The target is NADH-quinone oxidoreductase from an unclassified member of candidate division Zixibacteria.

Target sequence: MTSEEIKKIVTEKFPDKLKEAKILGFEPSFIVEKGTVLEVCRFVKESKELSFDLLSCMSGADYPDRFEMVYLLFSFSRKHKMSLKVQLPKDNPEVESATAVWKGADWYEREIAELLGIKFKNHPDLRPLLLPEDWNEGYPLRKDWTGKDFIKMPDVK

Starting minibinder: GRYLLFTVEFYDEDGNELLQEQGAVPVSESSSREARVRMALDAAESRAGLRSADIKAKVSRLVLLTWRN

This is the structural model for those sequences.
Amino acid sequence: MTSEEIKKIVTEKFPDKLKEAKILGFEPSFIVEKGTVLEVCRFVKESKELSFDLLSCMSGADYPDRFEMVYLLFSFSRKHKMSLKVQLPKDNPEVESATAVWKGADWYEREIAELLGIKFKNHPDLRPLLLPEDWNEGYPLRKDWTGKDFIKMPDVK
Amino acid sequence: GRYLLFTVEFYDEDGNELLQEQGAVPVSESSSREARVRMALDAAESRAGLRSADIKAKVSRLVLLTWRN
């Protein structure tokens, strides 16, 4: 299915809930309200025509004014792609866990939560994946983090 | 073990940011700074599936952590 065909189906299902975004190679791309994102995820996976059965990547970002989630989606059967973005408030970055839709979200969400401090509601076991069990030094990938093992990066290509 | 934590930013040819990818990759203590930058880029591009002549990647954050397994 083409990007325009997917876009038509998703926008007809969720009128006035989506804004257009851009991720080359994962279009159509949408900004989705955090309260709607789980419903959109379920629809795009369960729709026979869309069949987005793989969460190929999930990431978080720390911007000056917000946190943002990105979901990169793939369909094995249809060989098409799409993506979602969700903007989260800086002071309480929280979103529904995508583990209800894709089991593969489990480890991404644990990683994002421990490194960036984004919370995932209803995750079955939101425990550290990478950091020590007694870690209490904050969130190492937040831009304001200044822990002792920090390596400052200059502008590199 | 020892892990390199990273954030990589992806841009289109016009300089518009597309997304950021966070992650971790195992690393040796003796690895150079340049090797760490390359490892972070390779890991992020592989995880996101974003290897293209039309997409530029930039490492914006590296954190070297060590702990016992």
């Amino acid at each position: 299915m083409t990007s325009e065909e997917i876009k038509k189906i998703v926008t007809e299902k969720f009128p006035d809930k989506l804004k257009e975004a851009k991720i080359l190679g994962f279009e159509p791309s949408f900004i989705v309200e955090k309260g709607t994102v789980l419903e959109v995820c379920r629809f795009v996976k369960e729709s026979k025509e869309l069949s987005f059965d793989l969460l190929s990547c999930m990431s978080g970002a720390d911007y000056p004014d917000r946190f943002e989630m990105v979901y990169l989606l793939f369909s094995f059967s249809r060989k098409h792609k799409m993506s979602l973005k969700v903007q989260l408030p800086k002071d309480n970055p929280e979103v529904e866990s995508a583990t209800a839709v894709w089991k593969g979200a489990d480890w991404y969400e644990r990683e994002i939560a421990e490194l960036l401090g984004i919370k995932f509601k209803n995750h079955p076991d939101l425990r550290p994946l990478l950091l020590p069990e007694d870690w209490n030094e904050g969130y190492p990938l937040r831009k304001d983090w200044t822990g002792k093992d920090f390596i400052k990066m200059p502008d590199v290509k | 073990g020892r892990y390199l934590l990273f954030t990589v930013e992806f841009y289109d040819e016009d300089g518009n940011e597309l997304l950021q990818e966070q992650g971790a990759v195992p690393v040796s203590e003796s690895s150079s700074r340049e090797a760490r930058v390359r490892m972070a880029l390779d890991a992020a591009e592989s995880r996101a599936g974003l290897r293209s002549a039309d997409i530029k990647a930039k490492v914006s954050r590296l954190v070297l952590l060590t702990w016992r397994n």

All structures and binding effects here are computed, and would need experiments to confirm them.

Our first trial is Q22M. Gln22, on the binder's second strand, rests against the target's Ser59, Ile112 and Leu141 and hydrogen-bonds to Glu111 and the Gly60 backbone. Versus the starting sequence, Q22M is predicted to be the stronger binder. Methionine trades those bonds for a backbone hydrogen bond to target Ser59 and extends the packing to Gly60, Glu111, Leu115 and Leu116. This largely hydrophobic pocket probably prefers a flexible, nonpolar side chain. The variant becomes the parent sequence, on which we build.

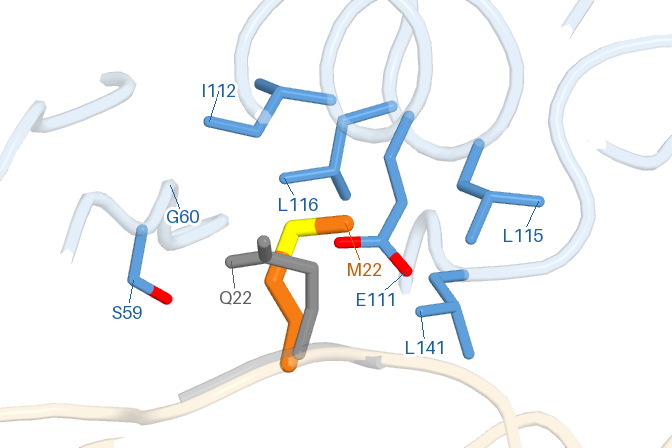
Q22M, old side chain gray and new orange, with target residues including Ile112, Leu115 and Leu116 in blue. In every panel, a dashed line is a polar contact in that particular model; only those that persist from model to model count as bonds in the text.

Next is R61K, on the third strand. Binder Arg61 hydrogen-bonds to the target backbone at Pro140, Arg142 and Trp145 and lies against Leu141 and Phe150. For predicted binding, the edit is inconsequential. Lysine keeps these contacts, presumably because it too is a long, positively charged hydrogen-bond donor.

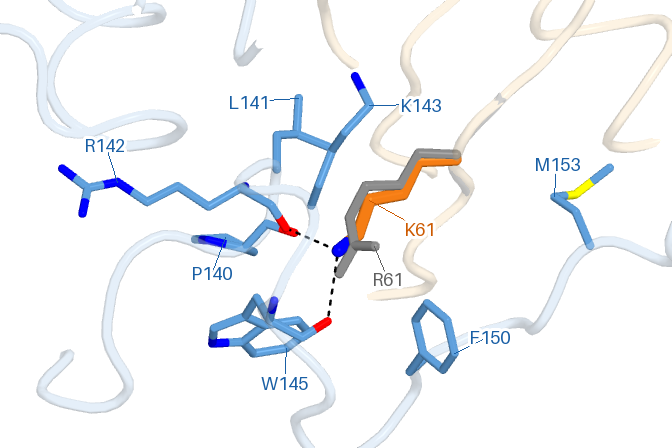
R61K beside target Pro140, Arg142 and Trp145.

D54E lengthens a binder loop aspartate that grazes target Leu24. Its computed affinity about equals that of the parent sequence. Glutamate stays just as peripheral, which may explain the tolerance, although some third-strand contacts drop away.

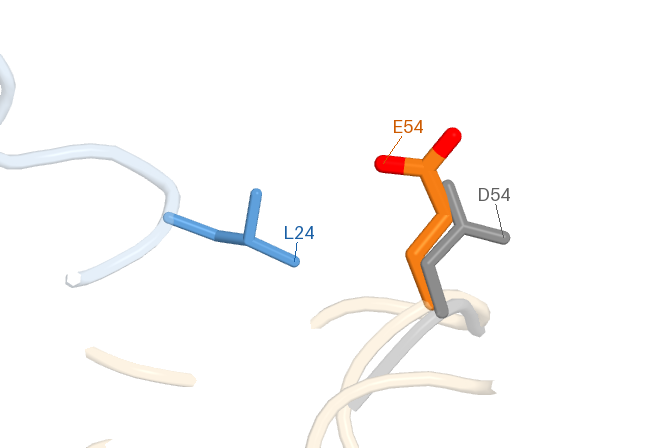
D54E near target Leu24.

F6Y alters a phenylalanine on the binder's first strand that only brushes target Leu141. If tested, it is expected to come out level with the parent sequence. Tyrosine makes equally little contact, so its hydroxyl seems to offer the target nothing.

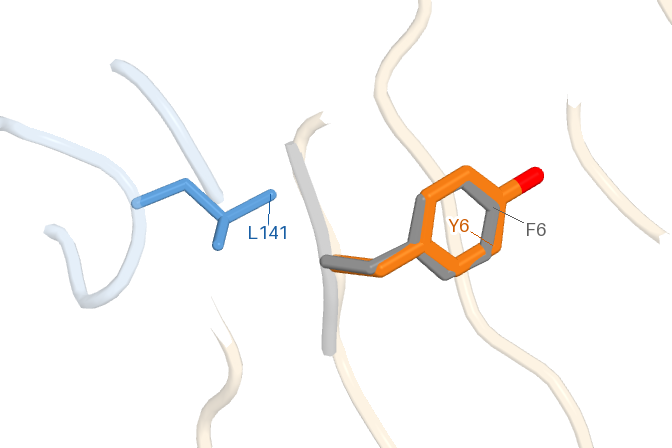
F6Y near target Leu141.

F6L replaces that same ring beside target Leu141 with a branched side chain. Versus the parent sequence, this is predicted to be the weaker binder. Leucine still brushes Leu141, but binder Ala24 loses target Leu130. Since tyrosine is tolerated, an aromatic ring here may support the binder's own fold.

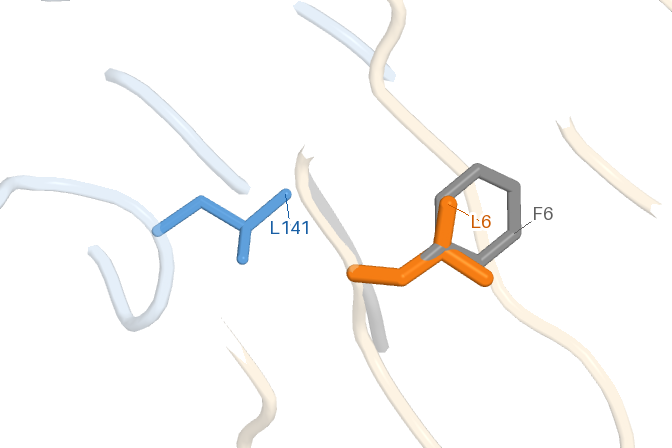
F6L near target Leu141.

Now take F6Y+R33E+K58R. Binder Phe6 skims target Leu141, the helix residue Arg33 hydrogen-bonds to the target's Lys152 backbone, and Lys58 on the third strand has no lasting partner. For modelled binding, the combination makes little difference. Binder Glu33 gives up the bond, Arg58 grazes target Asp155 and Val156, and binder Glu21 settles against target Cys57. Small gains and losses may cancel.

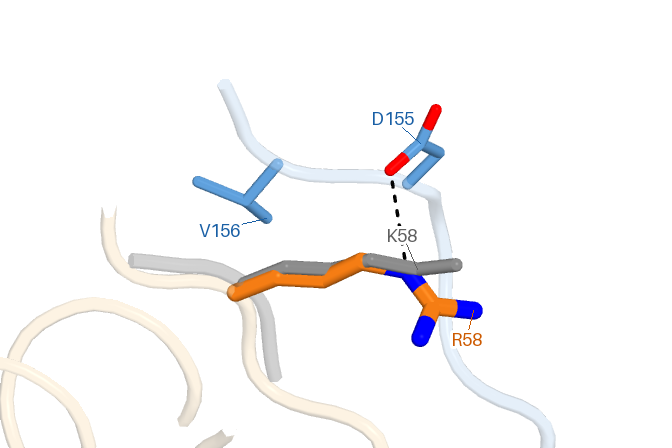
K58R near target Asp155 and Val156.

In E21N+A24K+V63H, the binder's Glu21 starts at the fringe of target Cys57 and Ser59, its Ala24 against Leu130, and its Val63 against Pro140, Trp145 and Asp149. The predicted affinity trails that of the parent sequence. Binder His63 now hydrogen-bonds to the target's Pro140 backbone, while binder Arg61 loses its bond there and Leu62 its backbone pairing with target Ile151. The bulkier histidine may unsettle the third strand, but we cannot separate the edits.

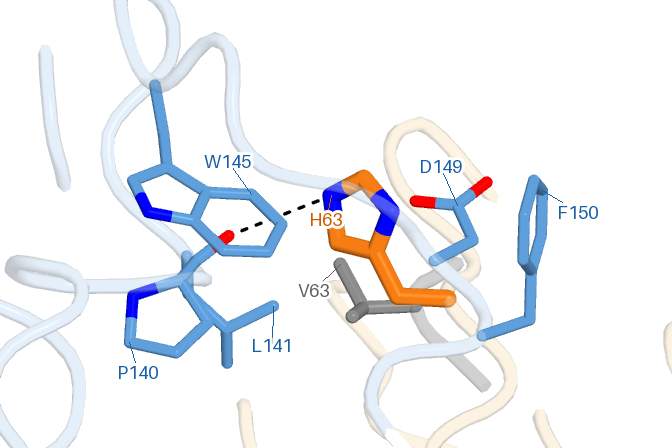
V63H among target Pro140, Trp145 and Asp149.

With D12F+L18D+W67Y, we change a loop aspartate salt-bridged to target Lys22, a second-strand leucine lying on target Lys22 and Leu24, and a tryptophan on target Pro132. If tested, this variant is expected to fall far behind the parent sequence. Binder Phe12 reaches target Leu24 and the tyrosine keeps Pro132, but the salt bridge and the leucine's packing vanish, as do contacts with target Tyr63 and Phe26. Removing a charge pair while placing an acid beside a nonpolar patch plausibly costs twice over.

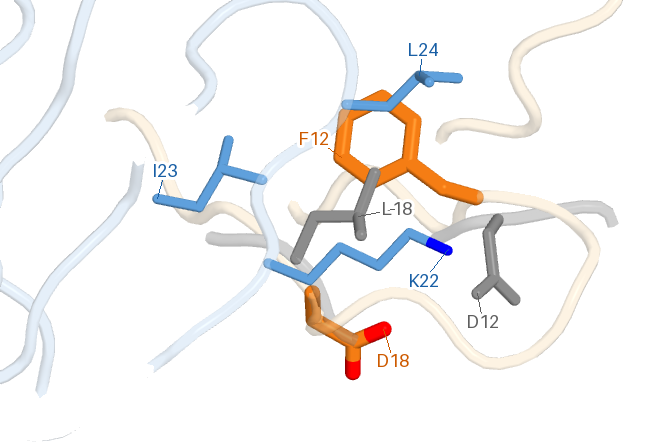
L18D and D12F beside target Lys22, Ile23 and Leu24.

Q20W edits a second-strand glutamine that rests on target Ala61 and Tyr63, with a backbone hydrogen bond to Ser59. Versus the parent sequence, it is predicted to be much the weaker binder. Tryptophan keeps those contacts and adds target Asp62 and Lys143, yet binder Arg61 loses its bond to target Arg142, and binder Val63 leaves target Pro140. Perhaps the large ring crowds its surroundings: touching more need not mean fitting better.

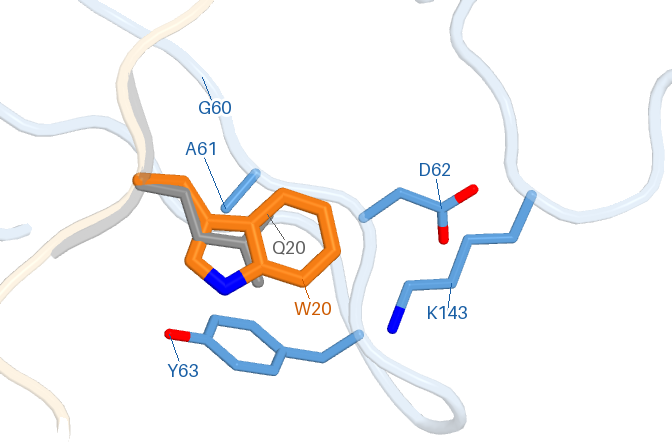
Q20W among target Ala61, Asp62, Tyr63 and Lys143.

E21H+R61Q+L64A involves the binder's Glu21, loosely near target Cys57, its Arg61, bonded to the target loop around Arg142, and its Leu64, which pairs backbones with target Asp149 and touches Ile151. For predicted binding, the set is neutral. The histidine packs against target Cys57 and Ser59, and the glutamine bonds to the Leu141 backbone. These gains may offset losses that include the Asp149 pairing and binder Arg47's salt bridge to target Glu111.

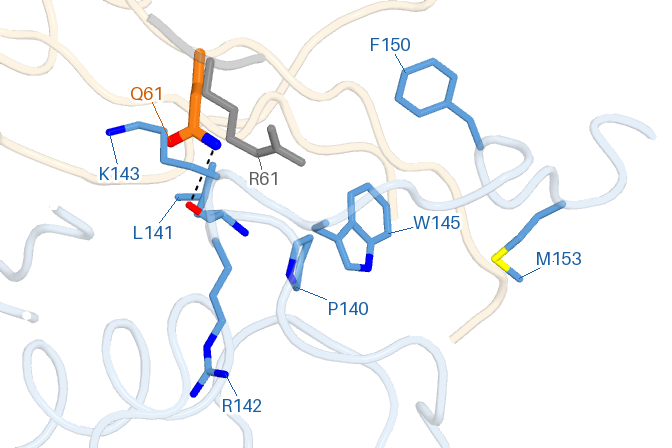
R61Q beside target Leu141, Arg142 and Lys143.

Consider L5N+L18E+G23F. The binder's Leu5 sits on target Leu115, Pro140 and Leu141, its Leu18 on Lys22 and Leu24, and its Gly23 just reaches Glu111, Leu115 and Leu141. The computed affinity falls short of the parent sequence's. The glutamate retains its packing, but the asparagine hardly engages, the phenylalanine finds no stable partner, and contacts with target Leu130 are lost. Uncovering the hydrophobic patch beneath binder Leu5 may contribute, though no edit is isolated.

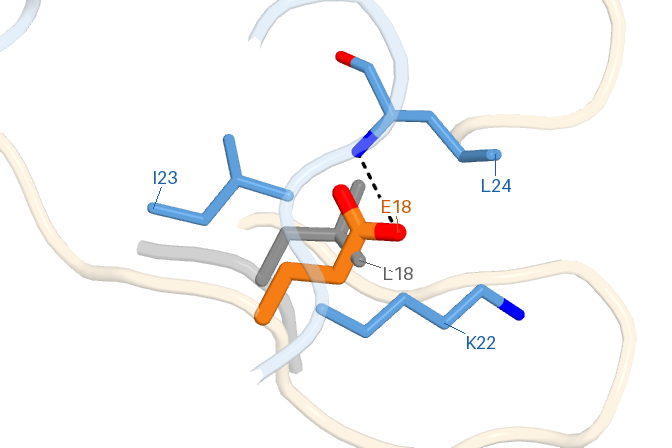
L18E beside target Lys22, Ile23 and Leu24.

A43V enlarges an alanine in the binder's helix that has no regular target contact. In a test, we would expect it to match the parent sequence. Valine likewise stays clear of the target, probably explaining the indifference.

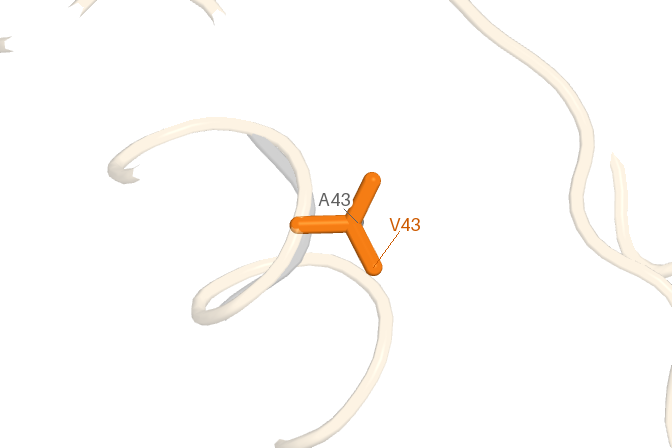
A43V, with no target residue close enough to draw.

F6Y+L64A+T66P changes the ring near target Leu141, the leucine on target Ile151, and a third-strand threonine skimming target Asp149. Versus the parent sequence, it is predicted to bind about equally well. Binder Ala64 loses the packing but keeps its backbone bond to target Asp149, suggesting that the leucine side chain is dispensable.

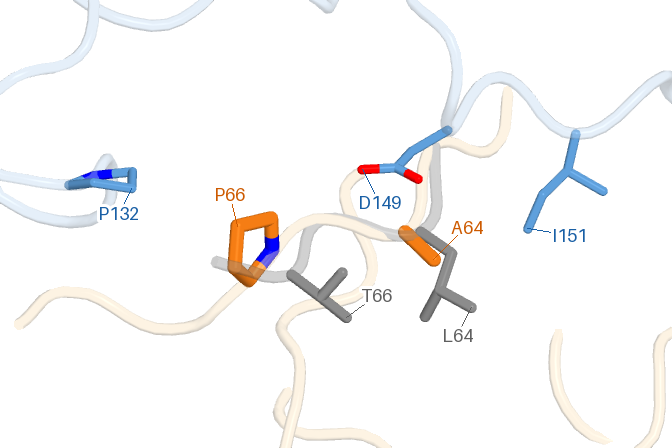
L64A and T66P near target Pro132, Asp149 and Ile151.

L64F puts a ring in place of that leucine beside target Asp149 and Ile151. For modelled binding, the edit is of little consequence. Again the backbone bond stays and the Ile151 packing goes, so size here appears unimportant.

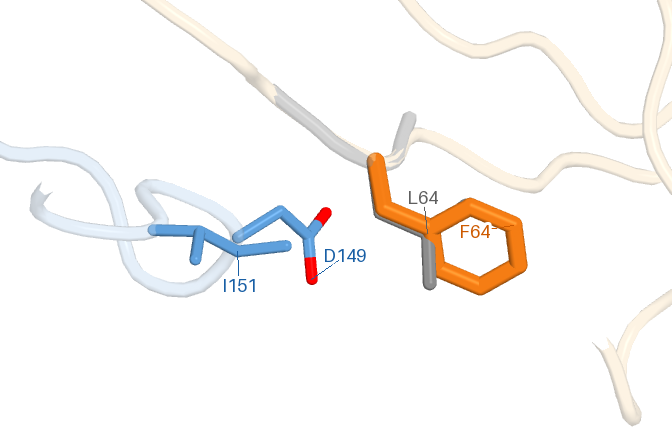
L64F beside target Asp149 and Ile151.

S46D+L64V+W67S combines that position with a helix serine lacking any consistent target contact and the tryptophan on target Pro132. The predicted affinity roughly equals that of the parent sequence. Valine touches target Ile151 without the Asp149 bond, and binder Ser67 lets go of Pro132. The binder's tail seems to contribute little.

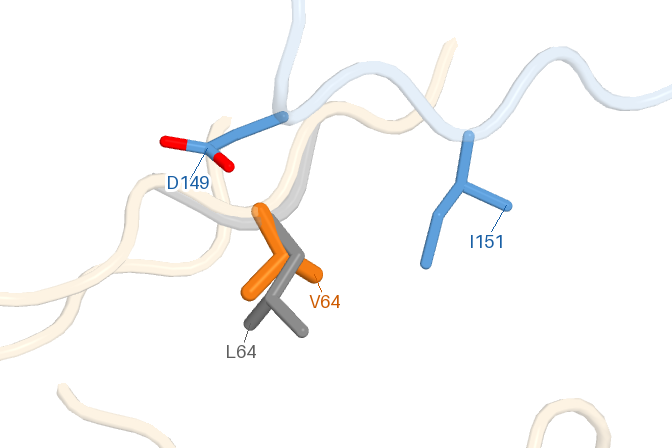
L64V beside target Asp149 and Ile151.

In E21Q+A48S+K58R, the binder's Glu21 lightly touches target Cys57 and Ser59, its helix residue Ala48 grazes target Phe26, Cys57 and Leu72, and its Lys58 has no settled partner. If tested, the variant is expected to come out ahead of the parent sequence. Binder Gln21 and Ser48 remain marginal, while Arg58 now lies on target Val156 and binder Leu19 reaches target Leu72. The added packing may help, but K58R also appeared in a neutral combination, so credit belongs to the set. This becomes the parent sequence.

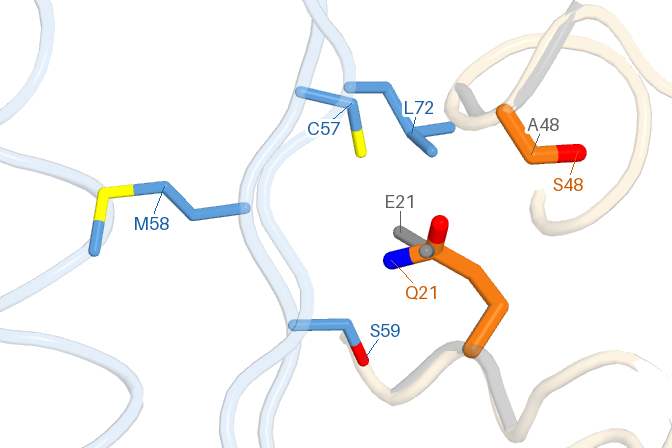
A48S and E21Q near target Cys57, Met58, Ser59 and Leu72.

F6Y+M22Q+S31E changes the ring near target Leu141, the methionine in the pocket around target Ile112, and a loop serine with no firm contact. Versus the updated parent sequence, it is predicted to bind more weakly. Glutamine recovers its earlier hydrogen bonds but loses target Leu115 and Leu116, while binder Glu9 gains a salt bridge to target Lys143. Given our first trial, the reversion is the likeliest cause.

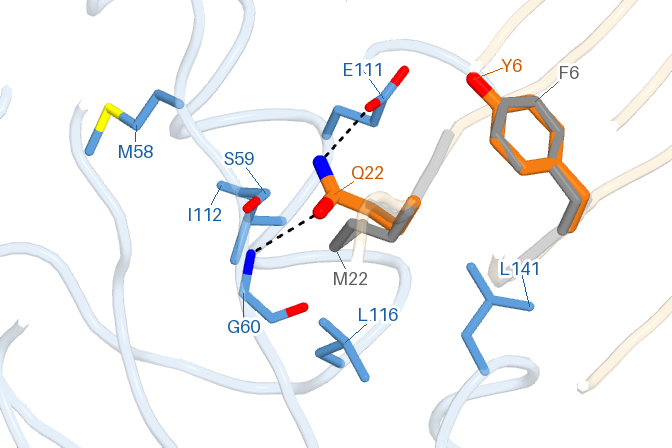
M22Q and F6Y with target Ser59, Glu111, Ile112 and Leu141.

M22N swaps that same pocket-filling methionine for a short amide. For predicted binding, the edit is harmful. Asparagine hydrogen-bonds to the target's Gly60 backbone but packs only against Ser59 and Leu116. Both amides thus trail methionine, suggesting that nonpolar filling matters more here than side-chain hydrogen bonds.

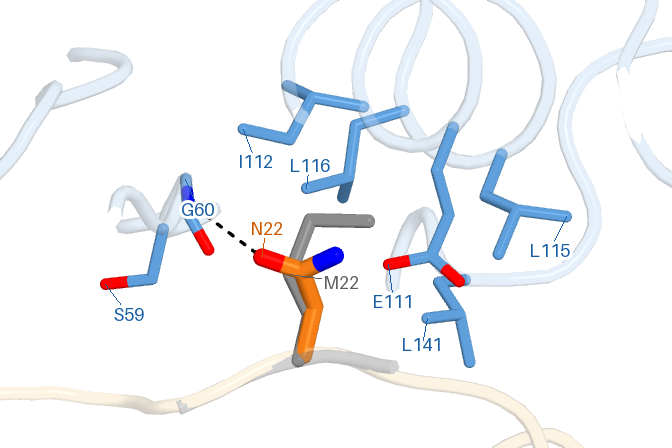
M22N among target Ser59, Gly60, Ile112 and Leu116.

The best design overall carries E21Q+Q22M+A48S+K58R and is predicted to bind far better than the start.

Its sequence: GRYLLFTVEFYDEDGNELLQQMGAVPVSESSSREARVRMALDAAESRSGLRSADIKARVSRLVLLTWRN

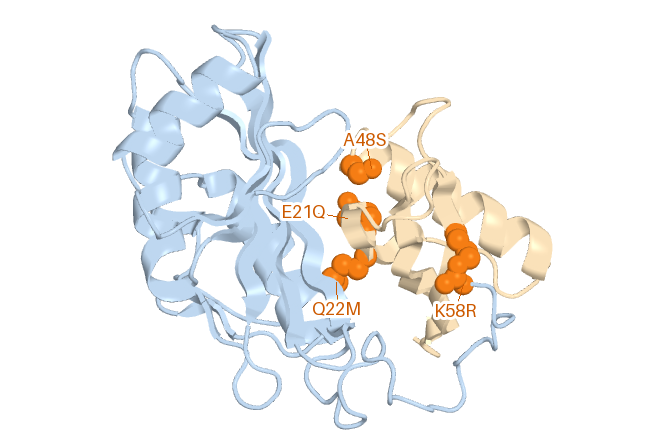
The final complex, target pale blue and binder pale orange, with side chains that differ from the start as orange spheres.

So what do the predictions favor? Most clearly, methionine at binder position 22, filling the target pocket of Ile112, Leu115, Leu116 and Leu141. They also favor binder Gln21, Ser48 and Arg58 as a group, glutamine over tryptophan at 20, and an aromatic ring at 6. Combined edits suggest keeping the binder's nonpolar Leu5, Leu18 and Val63, and its acidic Asp12 opposite target Lys22. Binder position 61 suits a long hydrogen-bond donor that reaches the target backbone, while 43, 54 and 64 tolerate the changes tried. The things to avoid are amides at 22, a bulky ring at 20, leucine at 6 and, less certainly, polar replacements for the nonpolar residues at 5, 18 and 63.